The target is a transglycosylase SLT domain-containing protein from Arsenicicoccus, or possibly one domain of it: MKTRLRALIEQVAAEHGVDRRLALAVGLQESGWRQDVTSHVGARGAMQVMPANARWASALAGRRLDLGDARDNVTAGVVILKQLQATAGSEDAAIGAYYQGLPSVTQRGMYRETRRYVASVKAHRSRM

The starting binder is an 85-residue miniprotein: MRKEIVKFLKKHKPEVVEAMVEYNKKNGGPEYTEDDFKERVEEVAKSKDPAAVRKILGMFGWAMFATGKDDEVAKEILELEKKVK

The target's site is mostly helical. One stretch presents Arg55, Trp56, Ala59 and Leu60, another runs from Gln83 past Thr87 into a loop, and a third extends from Gly101 to Arg108. The binder meets them with helices 1, 3 and 4 and the loop after helix 1. All structures and shifts in binding described here come from computation, not experiment.

## Mutant 1: M59Y/F65Q/D71Q

The binder's Met59 lies against target Pro103, Thr106 and Gln107. Its Phe65 covers target Trp56 and Ala59 and makes a backbone hydrogen bond to target Arg55, which also forms a salt bridge with binder Asp71. The mutant ranks far worse than the start and cannot be placed reliably on the target. Lost nonpolar contact may be responsible, but the three changes cannot be separated.

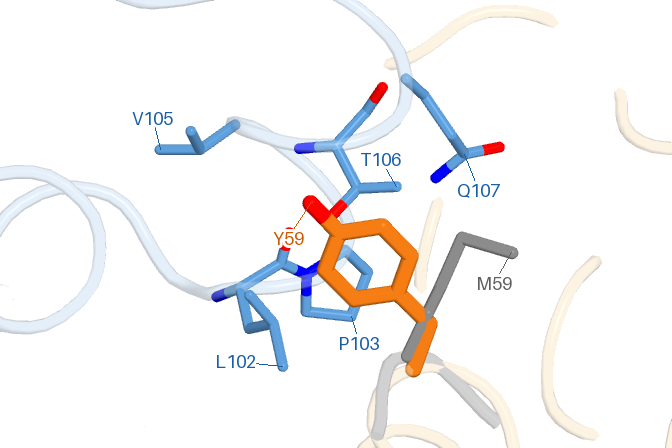
M59Y, overlaid on the earlier pose near target Pro103, Thr106 and Gln107, with the old side chain gray, the new one orange and target residues blue. In every panel, a dashed line is a polar contact in that particular model; the text goes by what most predictions agree on, which may be fewer bonds.

## Mutant 2: N24I/K55R/F65L

Binder Asn24, in helix 1, hydrogen-bonds to target Gln107, while binder Lys55 rests on target Thr106 and Phe65 on target Trp56 and Ala59. This combination ranks worse. The binder's new Arg55 bonds to the target's Thr87 backbone, and its loop gains backbone bonds to target Arg108. However, Ile24 cannot keep the bond to Gln107, Leu65 misses Ala59, and helix 4 loses contact with target Leu60. The losses apparently outweigh the gains.

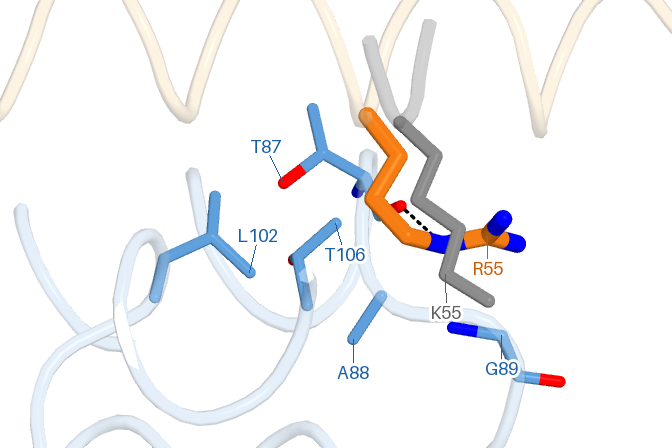
K55R beside target Thr87, Ala88 and Thr106.

## Mutant 3: G58E/F65M/T67S

In binder helix 3, Gly58 grazes target Thr87 and Leu102, Phe65 covers target Trp56, and Thr67 has no lasting contact. The result ranks far worse, with no dependable binding arrangement. Glutamate may be hard to fit where glycine sat, and flexible methionine may substitute poorly for a flat ring.

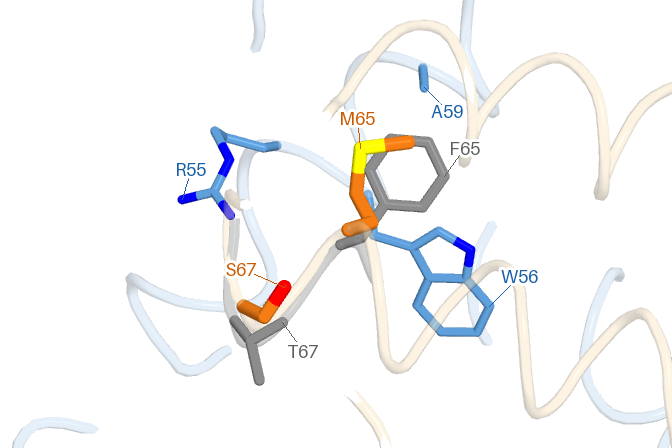
F65M and T67S, overlaid on the earlier pose near target Arg55, Trp56 and Ala59.

## Mutant 4: T67H

Binder Thr67, which makes no consistent contact with the target, now changes alone. The mutant ranks far worse, and its position on the target is uncertain. Contacts do not explain this; histidine might disturb the binder's own fold.

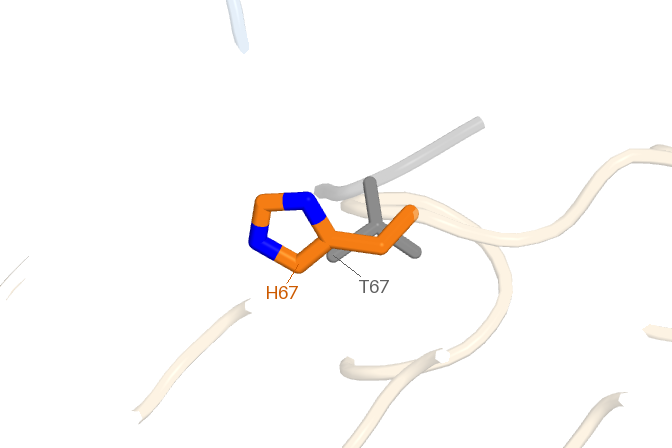
T67H, overlaid on the earlier pose, with no target residue near enough to draw.

## Mutant 5: Y32F/G58L/F65M

The binder's loop residue Tyr32 brushes target Gln107, Gly58 skims target Thr87 and Leu102, and Phe65 lies over target Trp56. Together the changes rank far worse and yield no trustworthy complex. As in mutant 3, added bulk at 58 accompanies methionine at 65, so either could be at fault.

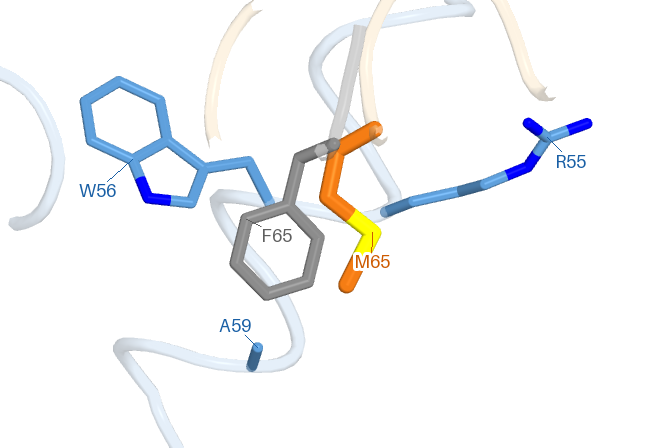
F65M near target Arg55, Trp56 and Ala59.

## Mutant 6: Y23W/F65V

Two binder rings are replaced: Tyr23, against target Pro103, and Phe65, against target Trp56 and Ala59. The pair ranks far worse, without a settled pose. Tryptophan may be too large for its place, while valine is short and, being branched near the backbone, suits helices poorly.

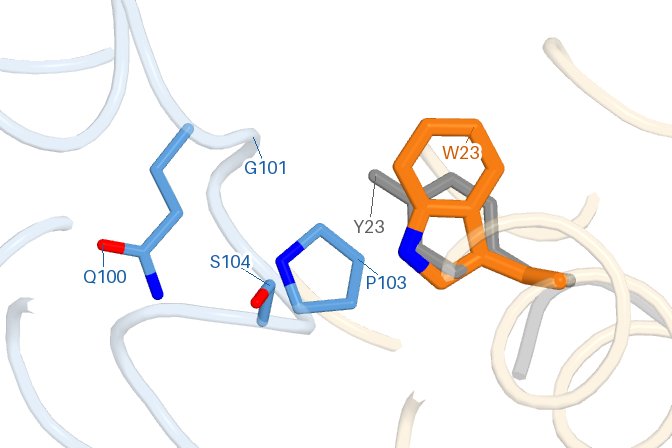
Y23W, overlaid on the earlier pose near target Gln100, Gly101, Pro103 and Ser104.

## Mutant 7: I5A/D36E/F65L

Binder Ile5 and Asp36, in helices 1 and 2, have no regular target partners, whereas Phe65 covers target Trp56 and Ala59. This mutant ranks far worse, and its docking is unresolved. Leu65 was compatible with a defined pose in mutant 2, so the other changes may contribute, perhaps by loosening the binder's fold.

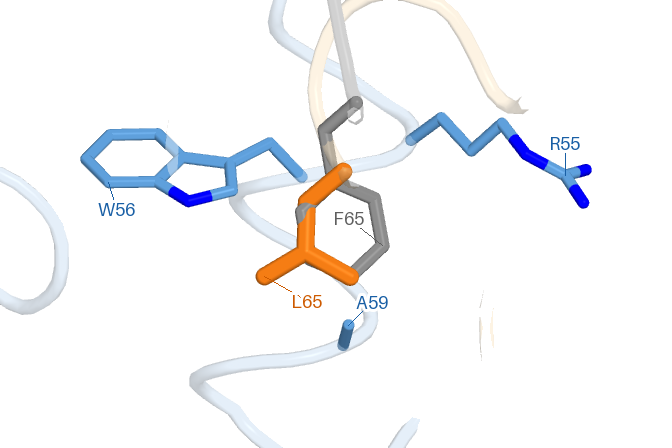
F65L near target Arg55, Trp56 and Ala59.

## Mutant 8: Y23L

Binder Tyr23, whose partner is target Pro103, becomes leucine. That single change ranks far worse and leaves no reliable pose. Aromatic faces stack well against proline rings, and a branched aliphatic side chain probably cannot reproduce the fit.

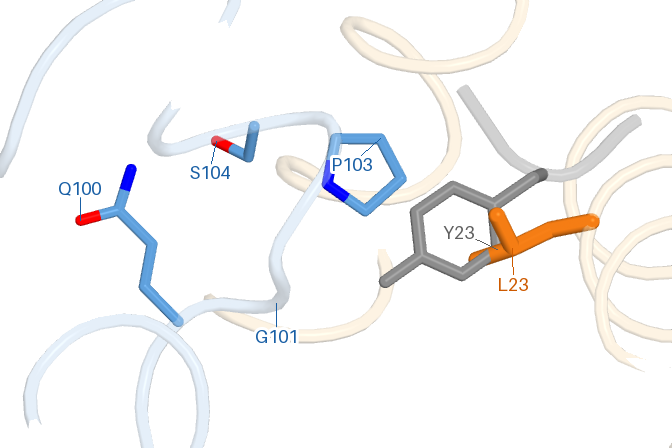
Y23L near target Gly101, Pro103 and Ser104.

## Mutant 9: G29L

Gly29, in the binder loop after helix 1, only grazes target Arg108. With leucine here the design ranks far better and becomes the running best. Leu29 settles against target Ser104, and binder Glu81 gains a hydrogen bond to target Thr87. The new side chain likely fills space that glycine left empty, and may also steady the loop.

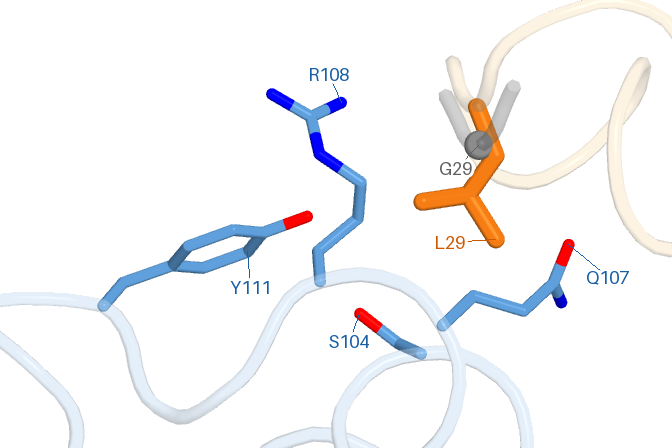
G29L beside target Ser104, Gln107, Arg108 and Tyr111.

## Mutant 10: Y23H/R54I/F65Y

Binder Tyr23 rests on target Pro103, Arg54 hydrogen-bonds to the backbone of target Ala86, and Phe65 covers target Trp56 and Ala59. Against the running best, the mutant ranks far worse, with no credible placement. Isoleucine cannot make arginine's side-chain bonds, and the smaller, more polar histidine may fit Pro103 poorly, but neither is tested alone.

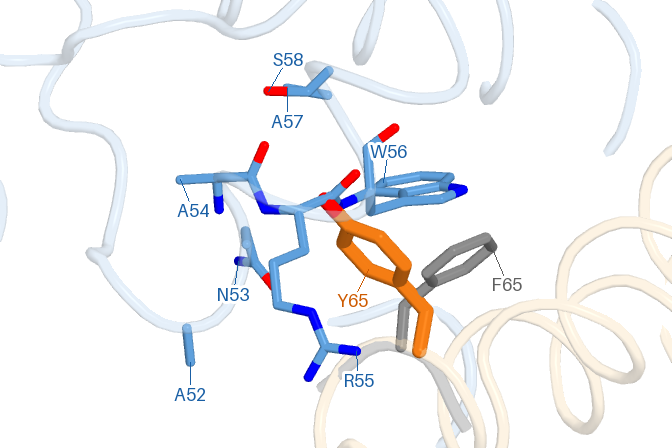
F65Y, overlaid on the earlier pose near target Asn53, Arg55 and Trp56.

## Mutant 11: R40Y/W62Q

Binder Arg40, in helix 2, has no stable target contact; Trp62, in helix 3, sits among target Trp56, Leu84, Gly101, Leu102 and Pro103. The mutant ranks better, and both changes are carried forward. Gln62 retains Trp56 and Pro103 and adds a hydrogen bond to the Leu102 backbone, while Tyr40 lightly meets target Thr106 and Gln107. Satisfying a backbone group may be worth more here than bulk, though Tyr40 could share the credit.

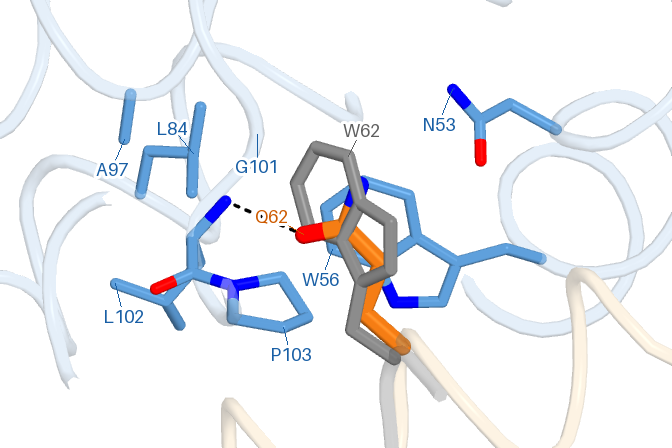
W62Q among target Trp56, Leu84, Leu102 and Pro103.

## Mutant 12: K55V/A63W

Binder Lys55 lies along target Ala88 and Thr106, and Ala63 just reaches target Pro103. These changes rank far worse. Val55 keeps the same partners and Trp63 presses on Pro103, but binder Met59 loses target Gln107. The contacts hardly account for so large a drop; tryptophan may crowd its neighbours, or valine may weaken helix 3.

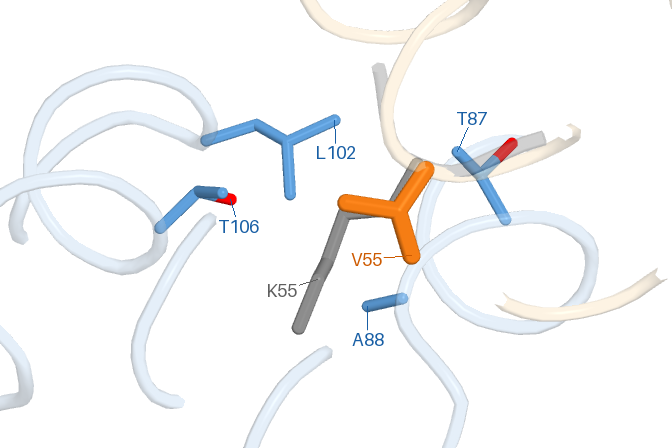
K55V beside target Thr87, Ala88 and Thr106.

## Mutant 13: A51Q/K55R/E81I

Binder Ala51 skims target Thr87, Lys55 contacts target Ala88 and Thr106, and Glu81, in helix 4, hydrogen-bonds to target Gln83 and Thr87. The trio ranks better and becomes the running best. Gln51 bonds to the backbone of target Ala86 and Thr87 and touches Gly89, binder Arg55 stays on Thr106, and both Ile81 and binder Arg54 lean on Thr87. Glutamine's amide plausibly satisfies exposed backbone groups where the target helix ends, though no change is isolated.

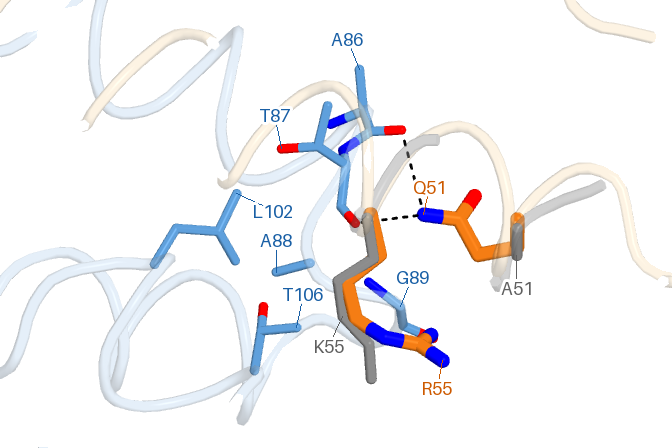
K55R and A51Q beside target Ala86, Thr87, Gly89 and Thr106.

## Mutant 14: R54W/F65Y

Binder Arg54 bonds to the target's Ala86 backbone and touches Thr87, while Phe65 spans target Arg55, Trp56 and Ala59. The mutant ranks about the same and is not kept. Trp54 holds Thr87 and Tyr65 keeps phenylalanine's partners, but the hydrogen bonds from positions 54, 51 and 65 to Ala86 or target Arg55 disappear. The larger rings may compensate with surface contact.

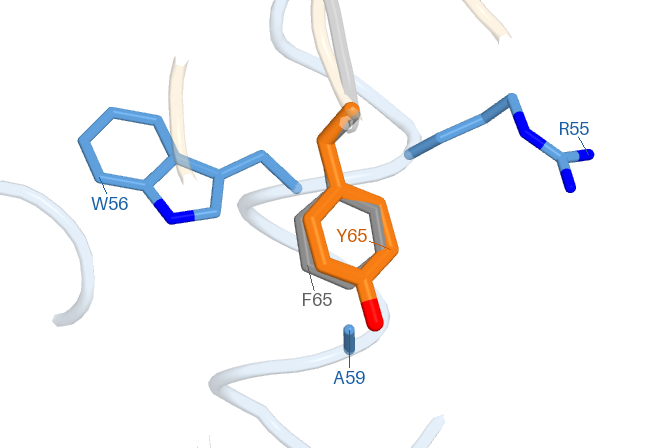
F65Y against target Arg55, Trp56 and Ala59.

## Mutant 15: M20Q/Q51T/A66L

Binder Met20 brushes target Gln107, Gln51 bonds to the backbone of target Ala86 and Thr87, and Ala66 grazes target Ala52 and Asn53. The result ranks worse. Gln20 and Leu66 remain marginal, and Thr51 makes only faint contact with Thr87. Threonine is probably too short for the backbone bonds, which supports a role for Gln51.

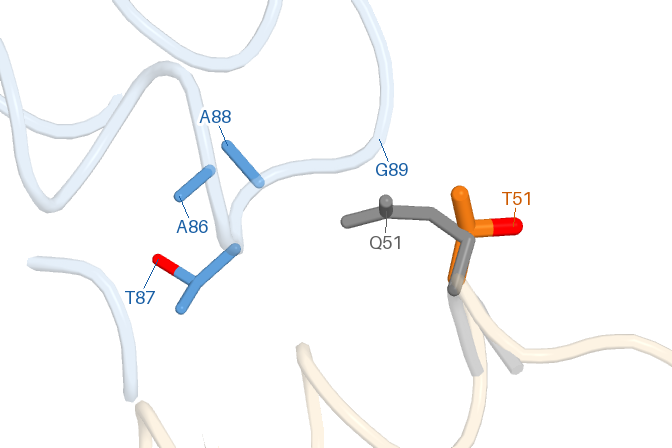
Q51T near target Ala86, Thr87 and Gly89.

## Mutant 16: D71N

Binder Asp71, in helix 4, forms the salt bridge with target Arg55. Its neutral counterpart ranks about level with the running best, which stands. Asn71 makes no persistent contact, so the bridge seems to add little to predicted binding, as is common for charge pairs exposed to water.

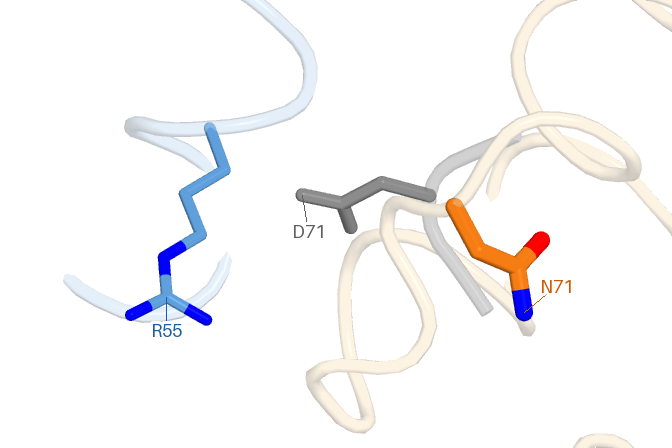
D71N near target Arg55.

## Mutant 17: A63E

Binder Ala63 sits at the edge of contact with target Pro103. Glutamate here ranks worse. Glu63 meets Pro103 and binder Tyr23 gains a bond to the target's Ser104 backbone, but Gln62 loses its bond to target Leu102, Met59 loses target Gln107, and Phe65 no longer rests on target Arg55. As with Trp63, a larger side chain may nudge helix 3 out of place.

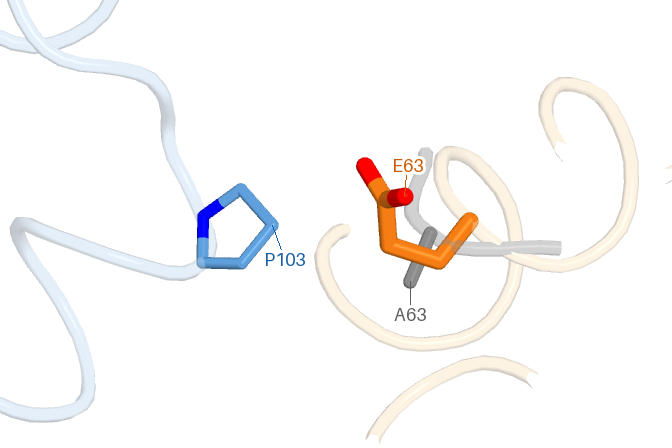
A63E beside target Pro103.

## Mutant 18: Q62Y/F65Y/A66R

Binder Gln62 bonds to the target's Leu102 backbone, Phe65 spans target Arg55, Trp56 and Ala59, and Ala66 skims target Ala52 and Asn53. This mutant ranks worse. Tyr62 contacts target Trp56 and Gly101 through Pro103 without the hydrogen bond, Arg66 reaches Ala52, and Gln51 loses its bond to target Thr87. Since Tyr65 was tolerated in mutant 14, the return of a ring at 62 is a likelier cause, although Arg66 may contribute.

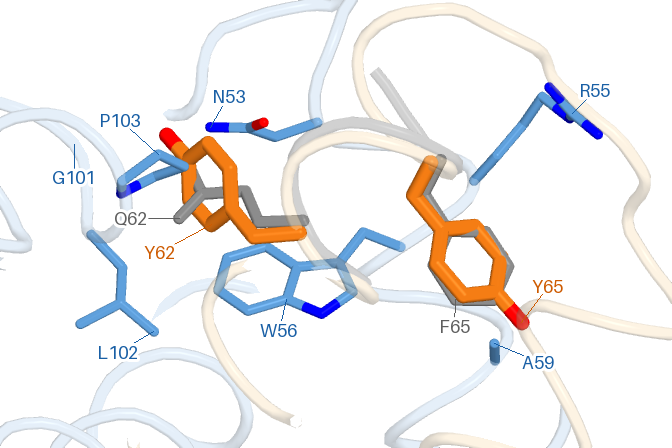
Q62Y and F65Y near target Arg55, Trp56, Leu102 and Pro103.

## Mutant 19: F65Q

Binder Phe65, lying across target Arg55, Trp56 and Ala59, is changed by itself. The mutant ranks far worse. Gln65 keeps only Trp56, and binder Arg54 loses its bond to target Ala86. This largely nonpolar patch appears to need a broad ring, which may also help explain mutant 1.

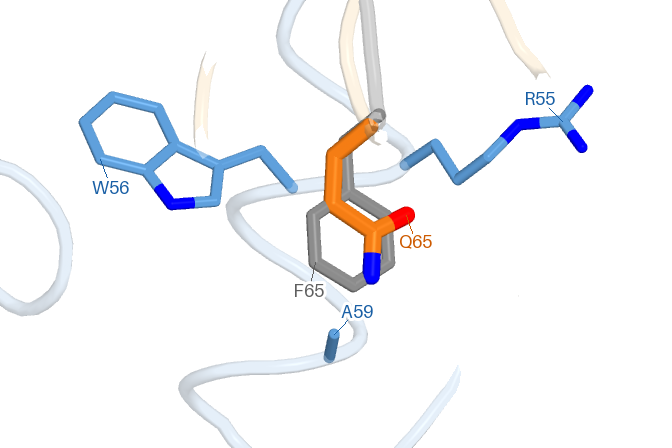
F65Q near target Arg55, Trp56 and Ala59.

## The design and its target

The overall best is mutant 13, which carries G29L/R40Y/A51Q/K55R/W62Q/E81I, ranks far better than the start and has a confidently predicted interface: MRKEIVKFLKKHKPEVVEAMVEYNKKNGLPEYTEDDFKEYVEEVAKSKDPQAVRRILGMFGQAMFATGKDDEVAKEILELIKKVK

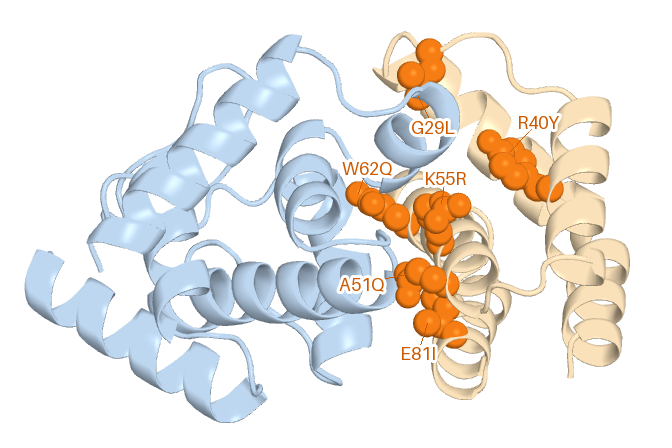
The final complex, with the target pale blue, the binder pale orange and side chains that differ from the start as orange spheres.

The predictions favor an aromatic ring at binder position 65, over target Trp56 and Ala59, and tyrosine at 23, against target Pro103. They favor leucine at 29, reaching target Ser104, the clearest single gain. Near target backbone they favor glutamine, at 51 for Ala86 and Thr87 and at 62 for Leu102, although both arrived with other changes. Binder Asn24, Arg54, Arg55, Met59, Leu78 and Ile81 also line the interface, but their separate contributions are untested, and the charge on Asp71 appears dispensable.

The predictions argue against nonaromatic residues at 65, leucine at 23, a short side chain at 51, and enlarging Ala63 or, less certainly, Gly58. Histidine at 67 is also disfavored, showing that a residue need not touch the target to matter.